Student: The target is a FimD/PapC C-terminal domain-containing protein from Enterobacteriaceae, and the site is a surface of beta strands and adjoining loops. The binder is a nanobody.

Target: MKFNTNKGTPVLIATSFGGENLPFGAEVLDENNTSIGVVNQTGAIYARVKEDKGTLLVKWGNSTDASCKVNYMLAPTKSDAQTSHIQQFTSPCLPVQGPITKGPNTELASAQ

Starting binder: EVQLVESGGGLVQAGGSLRLSCVASGITVGDEDFAWYRQPPGNERDWVATIFLDVILYADSVKGRFTVSRDNAKNTLYLQMNSLEPEDTATYYCWDYFDYIWGQGTLVTVSS

Predicted structure:
């Protein structure tokens, strides 16, 4: 017997990356690299999330310049028995930065 | 137990057509969000199309050639593939966004 009750919450996230729309068809991944959604024709994210908050990775290529991350936090839904209602909100897509061994503009400063 | 079973693959000449089926059990296809993915030989899976609520989205590489539909009476998703190219050669999978379940796949080989 299985409790298969977590269908996730559909979200439509208005977003931009550096003031530009995300590419149509870009893949949206959760923190486990699971494909949970896609960017629509207007550059908004369609995704189905299973947590009340988290971080999504939007990816349209293999380099860090072809990806960005979106943080989200869902509003509570009370007395609504339907999980098919899409939640809509705005959250910016921010650059993904890994450790960099050089460069003056990195988040990690060189120990000099 | 949720299962997805793909069928309809085979060998087809370039320019030909195939219709793939994904038969679901343990779920109702009309209530859930799905995707088609493909895995070319020796490569990672690529996104093909997504059904999300009432919206259907296609990767640019297949747009205009592939059509997704569902038949709720048969609990089946379809992928109609027209104007097939050798680059469409892959094992095709359906994906369930609710339960994170893959089918076993169906092989499509497009000869030049």

How do they meet?

Tutor: All three CDR loops and part of the framework touch the target. With each chain numbered sequentially, binder Phe52 lies against target Pro10, Tyr46, Ala47 and Arg48, binder Asp33 pairs with that arginine, and CDR3 covers target Thr34 to Ile36. Every structure and binding outcome here is computed, not measured.

Student: Is the variant with tryptophan 95 to glutamine and phenylalanine 98 to asparagine predicted to be a stronger or weaker binder?

Tutor: Stronger, and it becomes the current lead. In CDR3, Gln95 keeps the hydrogen bond to target Ser35's backbone but loses contact with Thr34. Asn98 preserves the contacts with target Lys7, Arg48 and Lys50, adding a hydrogen bond to Lys7's backbone. Binder Tyr100 gains one to Arg48's backbone, while binder Tyr97 leaves Ser35. The new bonds may explain the gain, though neither replacement can be credited alone.

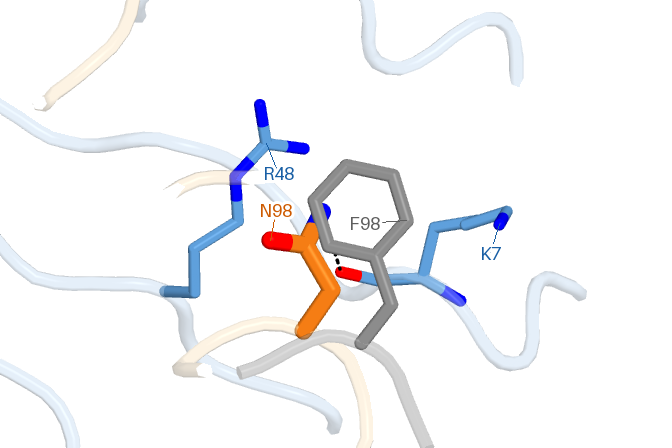
Phenylalanine 98 to asparagine, with the old side chain gray, the new one orange, and target Lys7 and Arg48 blue. Dashes in these pictures mark polar contacts in a single prediction; the text goes by what most predictions agree on, which may be fewer bonds.

Student: Do threonine 28 to aspartate and leucine 57 to methionine weaken predicted binding?

Tutor: No, they strengthen it, and both carry forward. Position 28 in CDR1 has no lasting target contact either way. Met57 in CDR2 meets target Phe24, Asn40 and Tyr46, as leucine does. Flexible methionine might fit better, but the contacts don't reveal the cause.

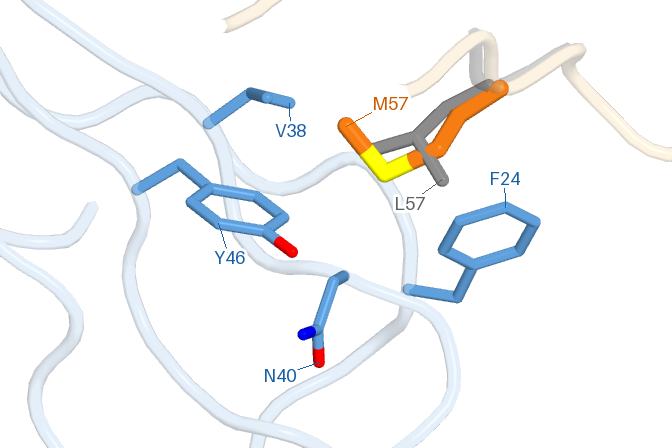
Leucine 57 to methionine, with target Phe24, Asn40 and Tyr46.

Student: What would you anticipate from tyrosine 100 to arginine?

Tutor: A large predicted decline. This CDR3 tyrosine rests against target Thr34, Ile36 and Lys50 and bonds to Arg48's backbone. Arginine retains only Thr34 and brings positive charge near Lys50. Lost packing and repulsion probably outweigh a new backbone hydrogen bond from binder Asp31 to target Lys7.

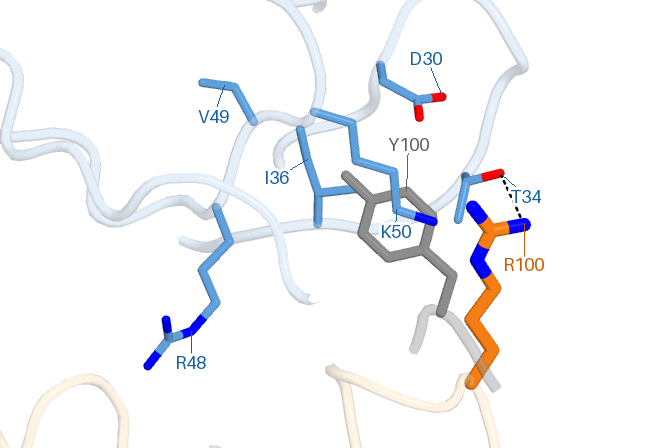
Tyrosine 100 to arginine, with target Thr34, Ile36, Arg48 and Lys50.

Student: How does binding shift with aspartate 33 to tyrosine and tyrosine 100 to glutamine?

Tutor: Sharply downward, in the prediction. The variant cannot be placed reliably, so its contacts are unknown. It gives up both the CDR1 charge that pairs with target Arg48 and the ring against Ile36, and either loss could matter.

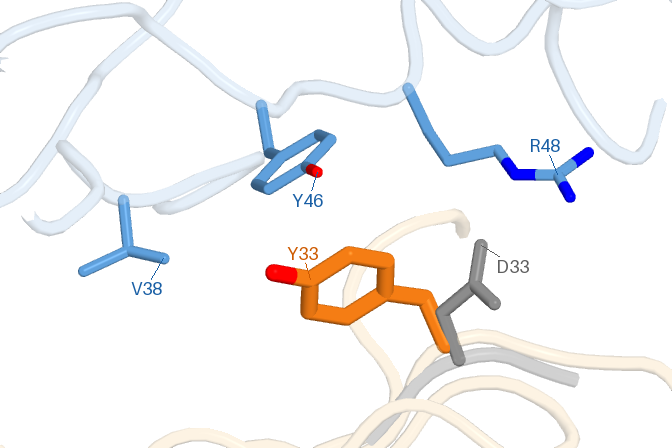
Aspartate 33 to tyrosine, overlaid on the earlier pose, with target Val38, Tyr46 and Arg48.

Student: Verdict on valine 55 to leucine with asparagine 98 to tyrosine?

Tutor: Predicted to be highly detrimental, with no dependable binding arrangement. Val55 in CDR2 only grazes target Tyr46, whereas Asn98 engages target Lys7, Arg48 and Lys50. I suspect tyrosine disrupts that network, but leucine could contribute.

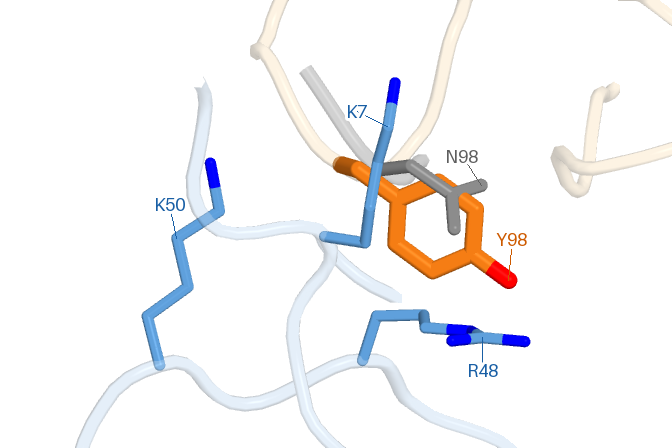
Asparagine 98 to tyrosine, overlaid on the earlier pose, with target Lys7, Arg48 and Lys50.

Student: Assess whether phenylalanine 52 to glutamate plus tyrosine 100 to glutamate damages binding.

Tutor: It does; predicted binding suffers greatly, and the binder's placement is uncertain. Two well-packed rings, in CDR2 and CDR3, become carboxylates. Although target Arg48 and Lys50 are positive, charge attraction apparently cannot replace that packing.

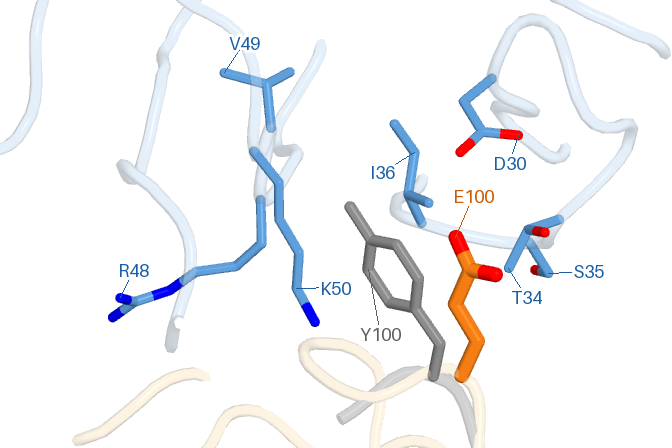
Tyrosine 100 to glutamate, overlaid on the earlier pose, with target Thr34, Ile36 and Lys50.

Student: Stronger or weaker than the current lead: phenylalanine 52 to methionine with glutamine 95 to serine?

Tutor: Much weaker, as modelled, with no trustworthy complex. Methionine lacks the flat face that meets target Pro10 and Tyr46, and serine may be too short to reach target Ser35's backbone. Their effects can't be separated.

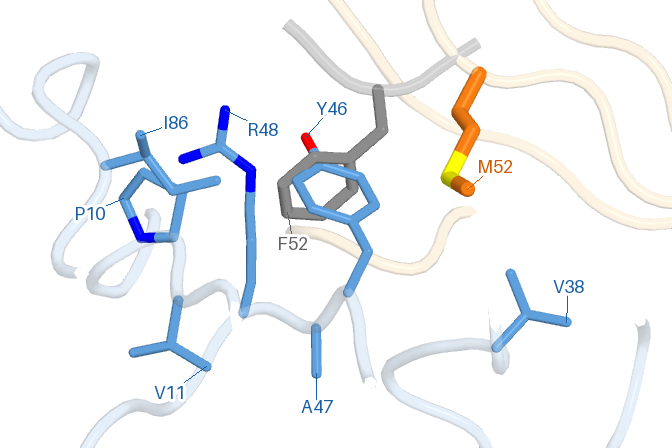
Phenylalanine 52 to methionine, with target Pro10, Tyr46, Ala47 and Arg48.

Student: Does phenylalanine 52 to isoleucine alone make a weaker binder?

Tutor: Yes, far weaker by prediction, and no clear pose emerges. Isoleucine is hydrophobic but branched, so the target patch formed by Pro10 and Tyr46 to Arg48 seems to need the ring's shape as well as its oily character.

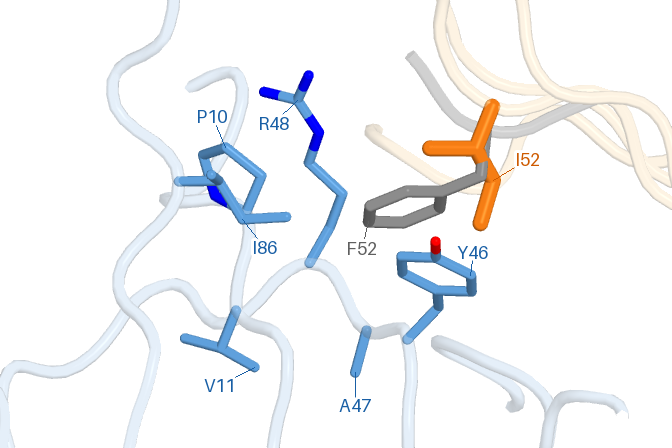
Phenylalanine 52 to isoleucine, overlaid on the earlier pose, with target Pro10, Tyr46 and Arg48.

Student: What do you expect from glycine 26 to glutamate with tyrosine 97 to phenylalanine?

Tutor: A steep decline in computed binding, which the contacts don't explain. Position 26 in CDR1 has no steady partner before or after, and either ring at CDR3 position 97 lies against target Ile36 and Gly37.

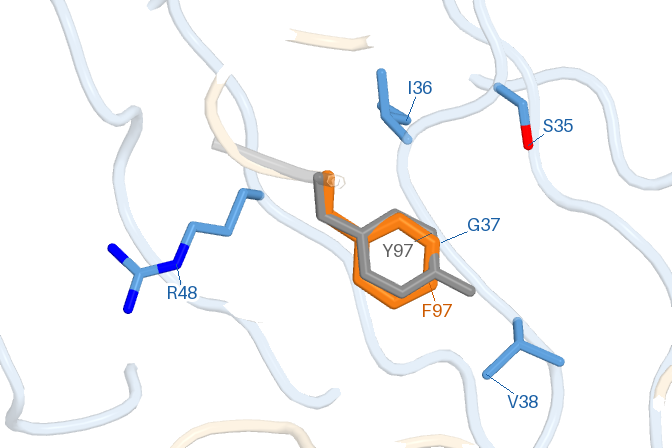
Tyrosine 97 to phenylalanine, with target Ile36 and Gly37.

Student: Does binding shift with aspartate 33 to tyrosine by itself?

Tutor: It is predicted to shift far downward. The salt bridge to target Arg48 disappears, and the binder adopts a different pose, with Tyr33 against target Leu94, Pro95 and Gly98. This suggests that the charge pair anchors the original orientation.

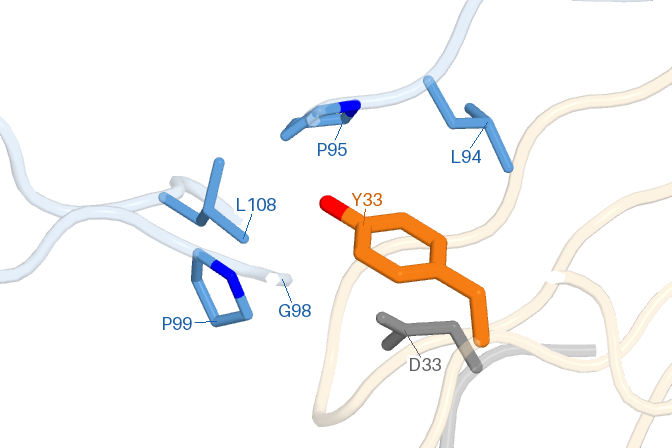
Aspartate 33 to tyrosine, with the old binder laid onto the new pose beside target Leu94, Pro95 and Gly98.

Student: Your verdict on glycine 26 to asparagine?

Tutor: About neutral in the prediction, so the current lead stays. Neither residue holds a target contact. Glycine thus seems dispensable, so the earlier paired decline may come from glutamate specifically or from losing binder Tyr97's hydroxyl.

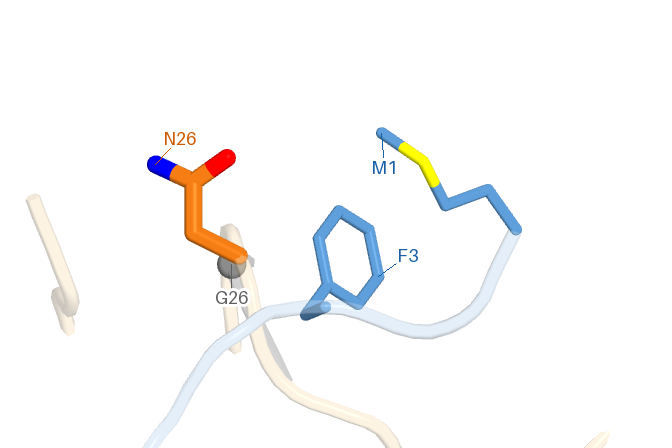
Glycine 26 to asparagine, with target Met1 and Phe3.

Student: Do aspartate 33 to serine and asparagine 98 to valine damage binding?

Tutor: They do; modelled binding suffers badly, leaving no convincing placement. Serine cannot form the salt bridge to target Arg48, and valine's side chain cannot hydrogen-bond to Lys7's backbone. Both losses plausibly contribute.

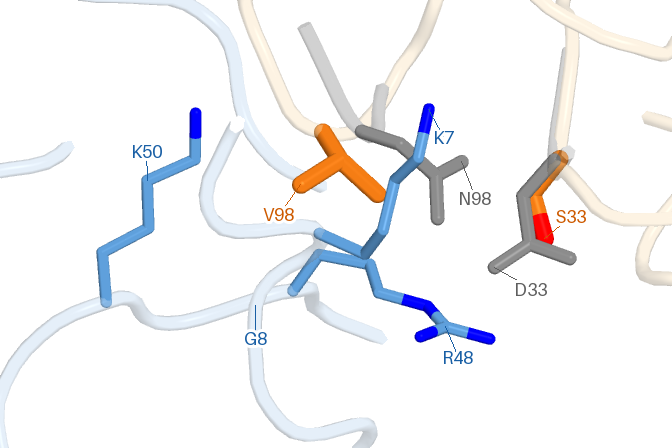
Asparagine 98 to valine and aspartate 33 to serine, overlaid on the earlier pose, with target Lys7, Arg48 and Lys50.

Student: Which describes phenylalanine 52 to isoleucine with aspartate 99 to isoleucine: stronger or weaker?

Tutor: Much weaker in predicted binding, with the pose unresolved. Replacing Asp99 in CDR3 removes the charge that pairs with target Lys7. But Ile52 alone already causes a large decline, so this says little about position 99.

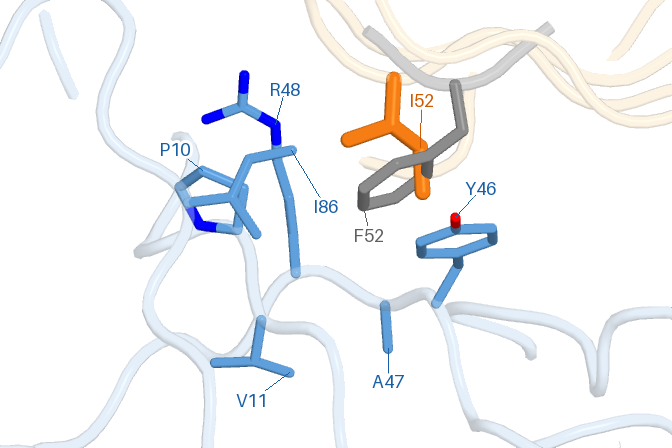
Phenylalanine 52 to isoleucine, with target Pro10, Tyr46, Ala47 and Arg48.

Student: Does tyrosine 58 to tryptophan weaken the binder?

Tutor: Yes, its expected binding is far weaker. Both residues at this CDR2 position merely brush target Phe24, so contacts offer no explanation. The larger ring might disturb the nanobody's own structure.

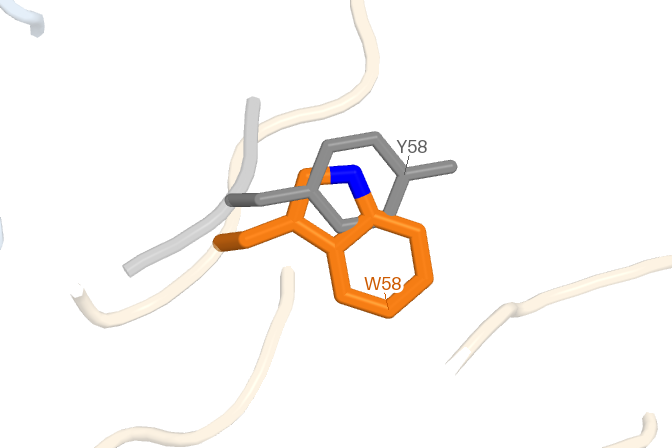
Tyrosine 58 to tryptophan, with no target residue close enough to draw.

Student: What outcome would you anticipate for leucine 53 to valine?

Tutor: A decline in predicted binding. Leu53 in CDR2 spans target Pro10 and Ile86, while the shorter valine reaches only Ile86. Binder Asp33 and Val55 gain packing against target Arg48 and Tyr46 respectively, apparently too little to compensate.

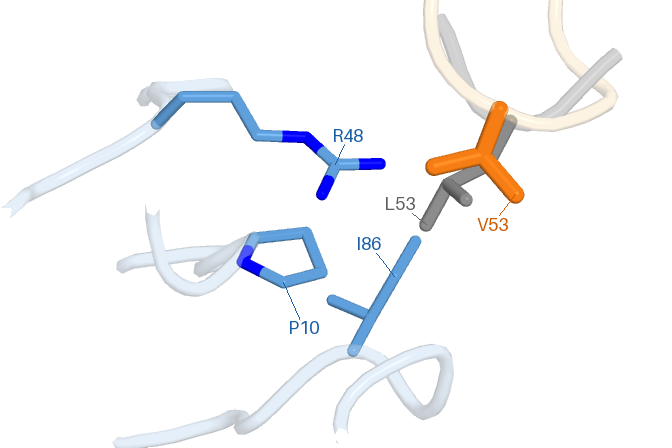
Leucine 53 to valine, with target Pro10, Arg48 and Ile86.

Student: How does binding shift, if at all, with aspartate 99 to asparagine?

Tutor: The prediction hardly shifts, and the current lead keeps aspartate. The salt bridge to target Lys7 gives way to glancing contacts with Thr5 and Lys50, suggesting that this charge pair contributes little.

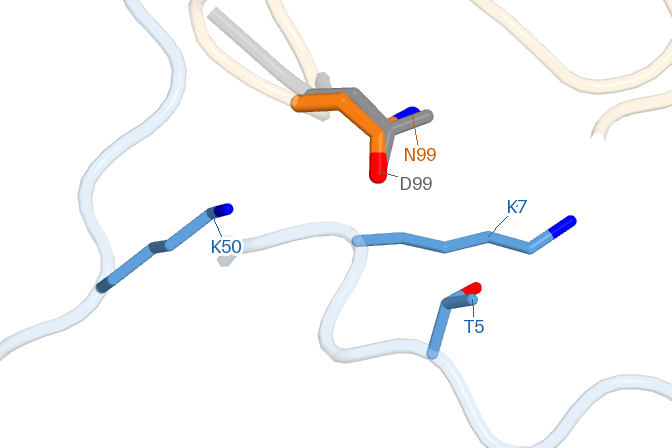
Aspartate 99 to asparagine, with target Thr5, Lys7 and Lys50.

Student: And the verdict on aspartate 99 to glutamate?

Tutor: Predicted to be beneficial, making this variant the current lead. Glu99 trades the salt bridge with target Lys7 for a hydrogen bond and packing with Thr5. Its extra methylene probably lets it engage a residue that asparagine only skims.

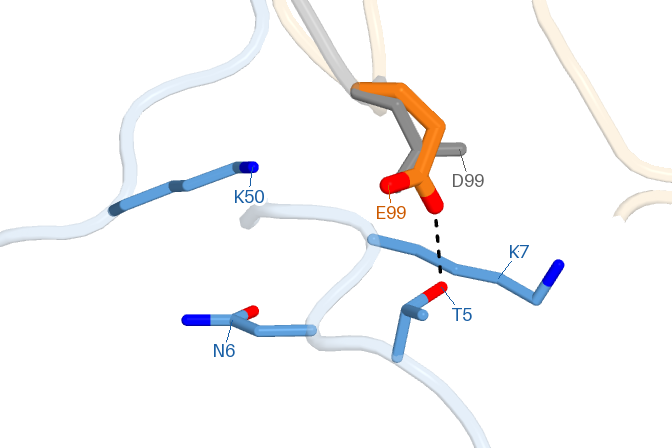
Aspartate 99 to glutamate, with target Thr5 and Lys7.

Student: Assess whether tyrosine 97 to histidine with tyrosine 100 to methionine harms binding.

Tutor: It does; computed binding suffers severely, and the new contacts are uncertain. In the current lead, both tyrosines press against target Ile36. A smaller, polar ring and a flexible chain may cover it poorly, though neither replacement is isolated.

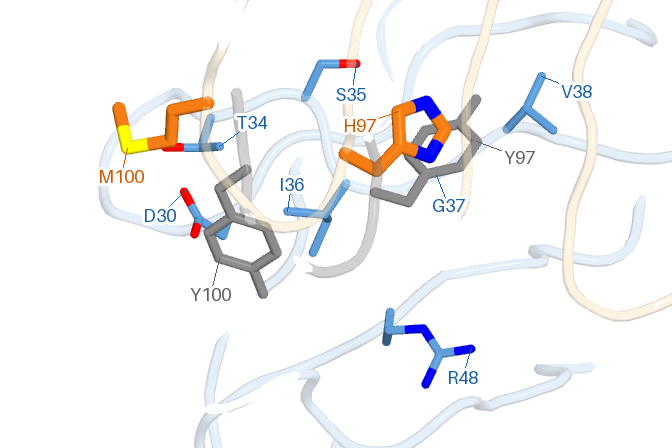
Tyrosine 100 to methionine and tyrosine 97 to histidine, with target Thr34, Ile36, Gly37 and Arg48.

Student: Which design is best overall?

Tutor: The one carrying Asp28, Met57, Gln95, Asn98 and Glu99. It is predicted to bind far better than the starting nanobody, with a confidently modelled interface.

Final binder: EVQLVESGGGLVQAGGSLRLSCVASGIDVGDEDFAWYRQPPGNERDWVATIFLDVIMYADSVKGRFTVSRDNAKNTLYLQMNSLEPEDTATYYCQDYNEYIWGQGTLVTVSS

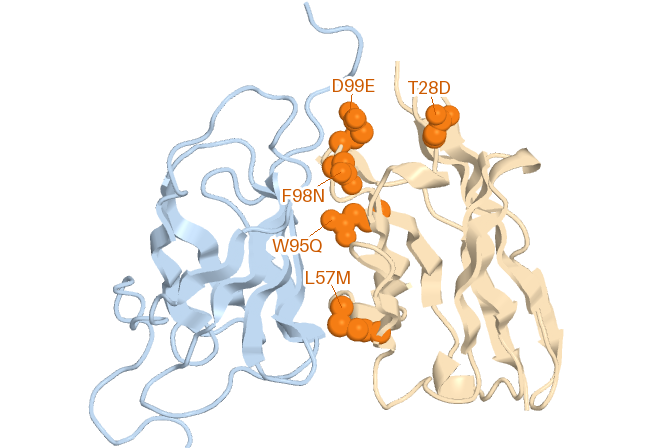
The final complex, with the target pale blue, the binder pale orange, and side chains that differ from the start as orange spheres.

Student: What does this target want from a binder?

Tutor: The predictions favor surrounding target Arg48 with an acidic Asp33, an aromatic Phe52 and a hydrogen-bonding Tyr100. They also favor leucine's reach at 53, spanning target Pro10 and Ile86, and glutamate's at 99, meeting target Thr5. Paired replacements give less direct support to amides at 95 and 98 that bond to the target's backbone, methionine at 57 and tyrosine at 97. In the final model, binder Glu32 and Arg45 also form salt bridges with target Lys7 and Glu27 respectively, though no variant tests them.

The predictions argue against removing the charge at binder position 33, losing the rings at 52 or 100, shortening 53, putting tryptophan at 58, or bringing positive charge beside target Lys50.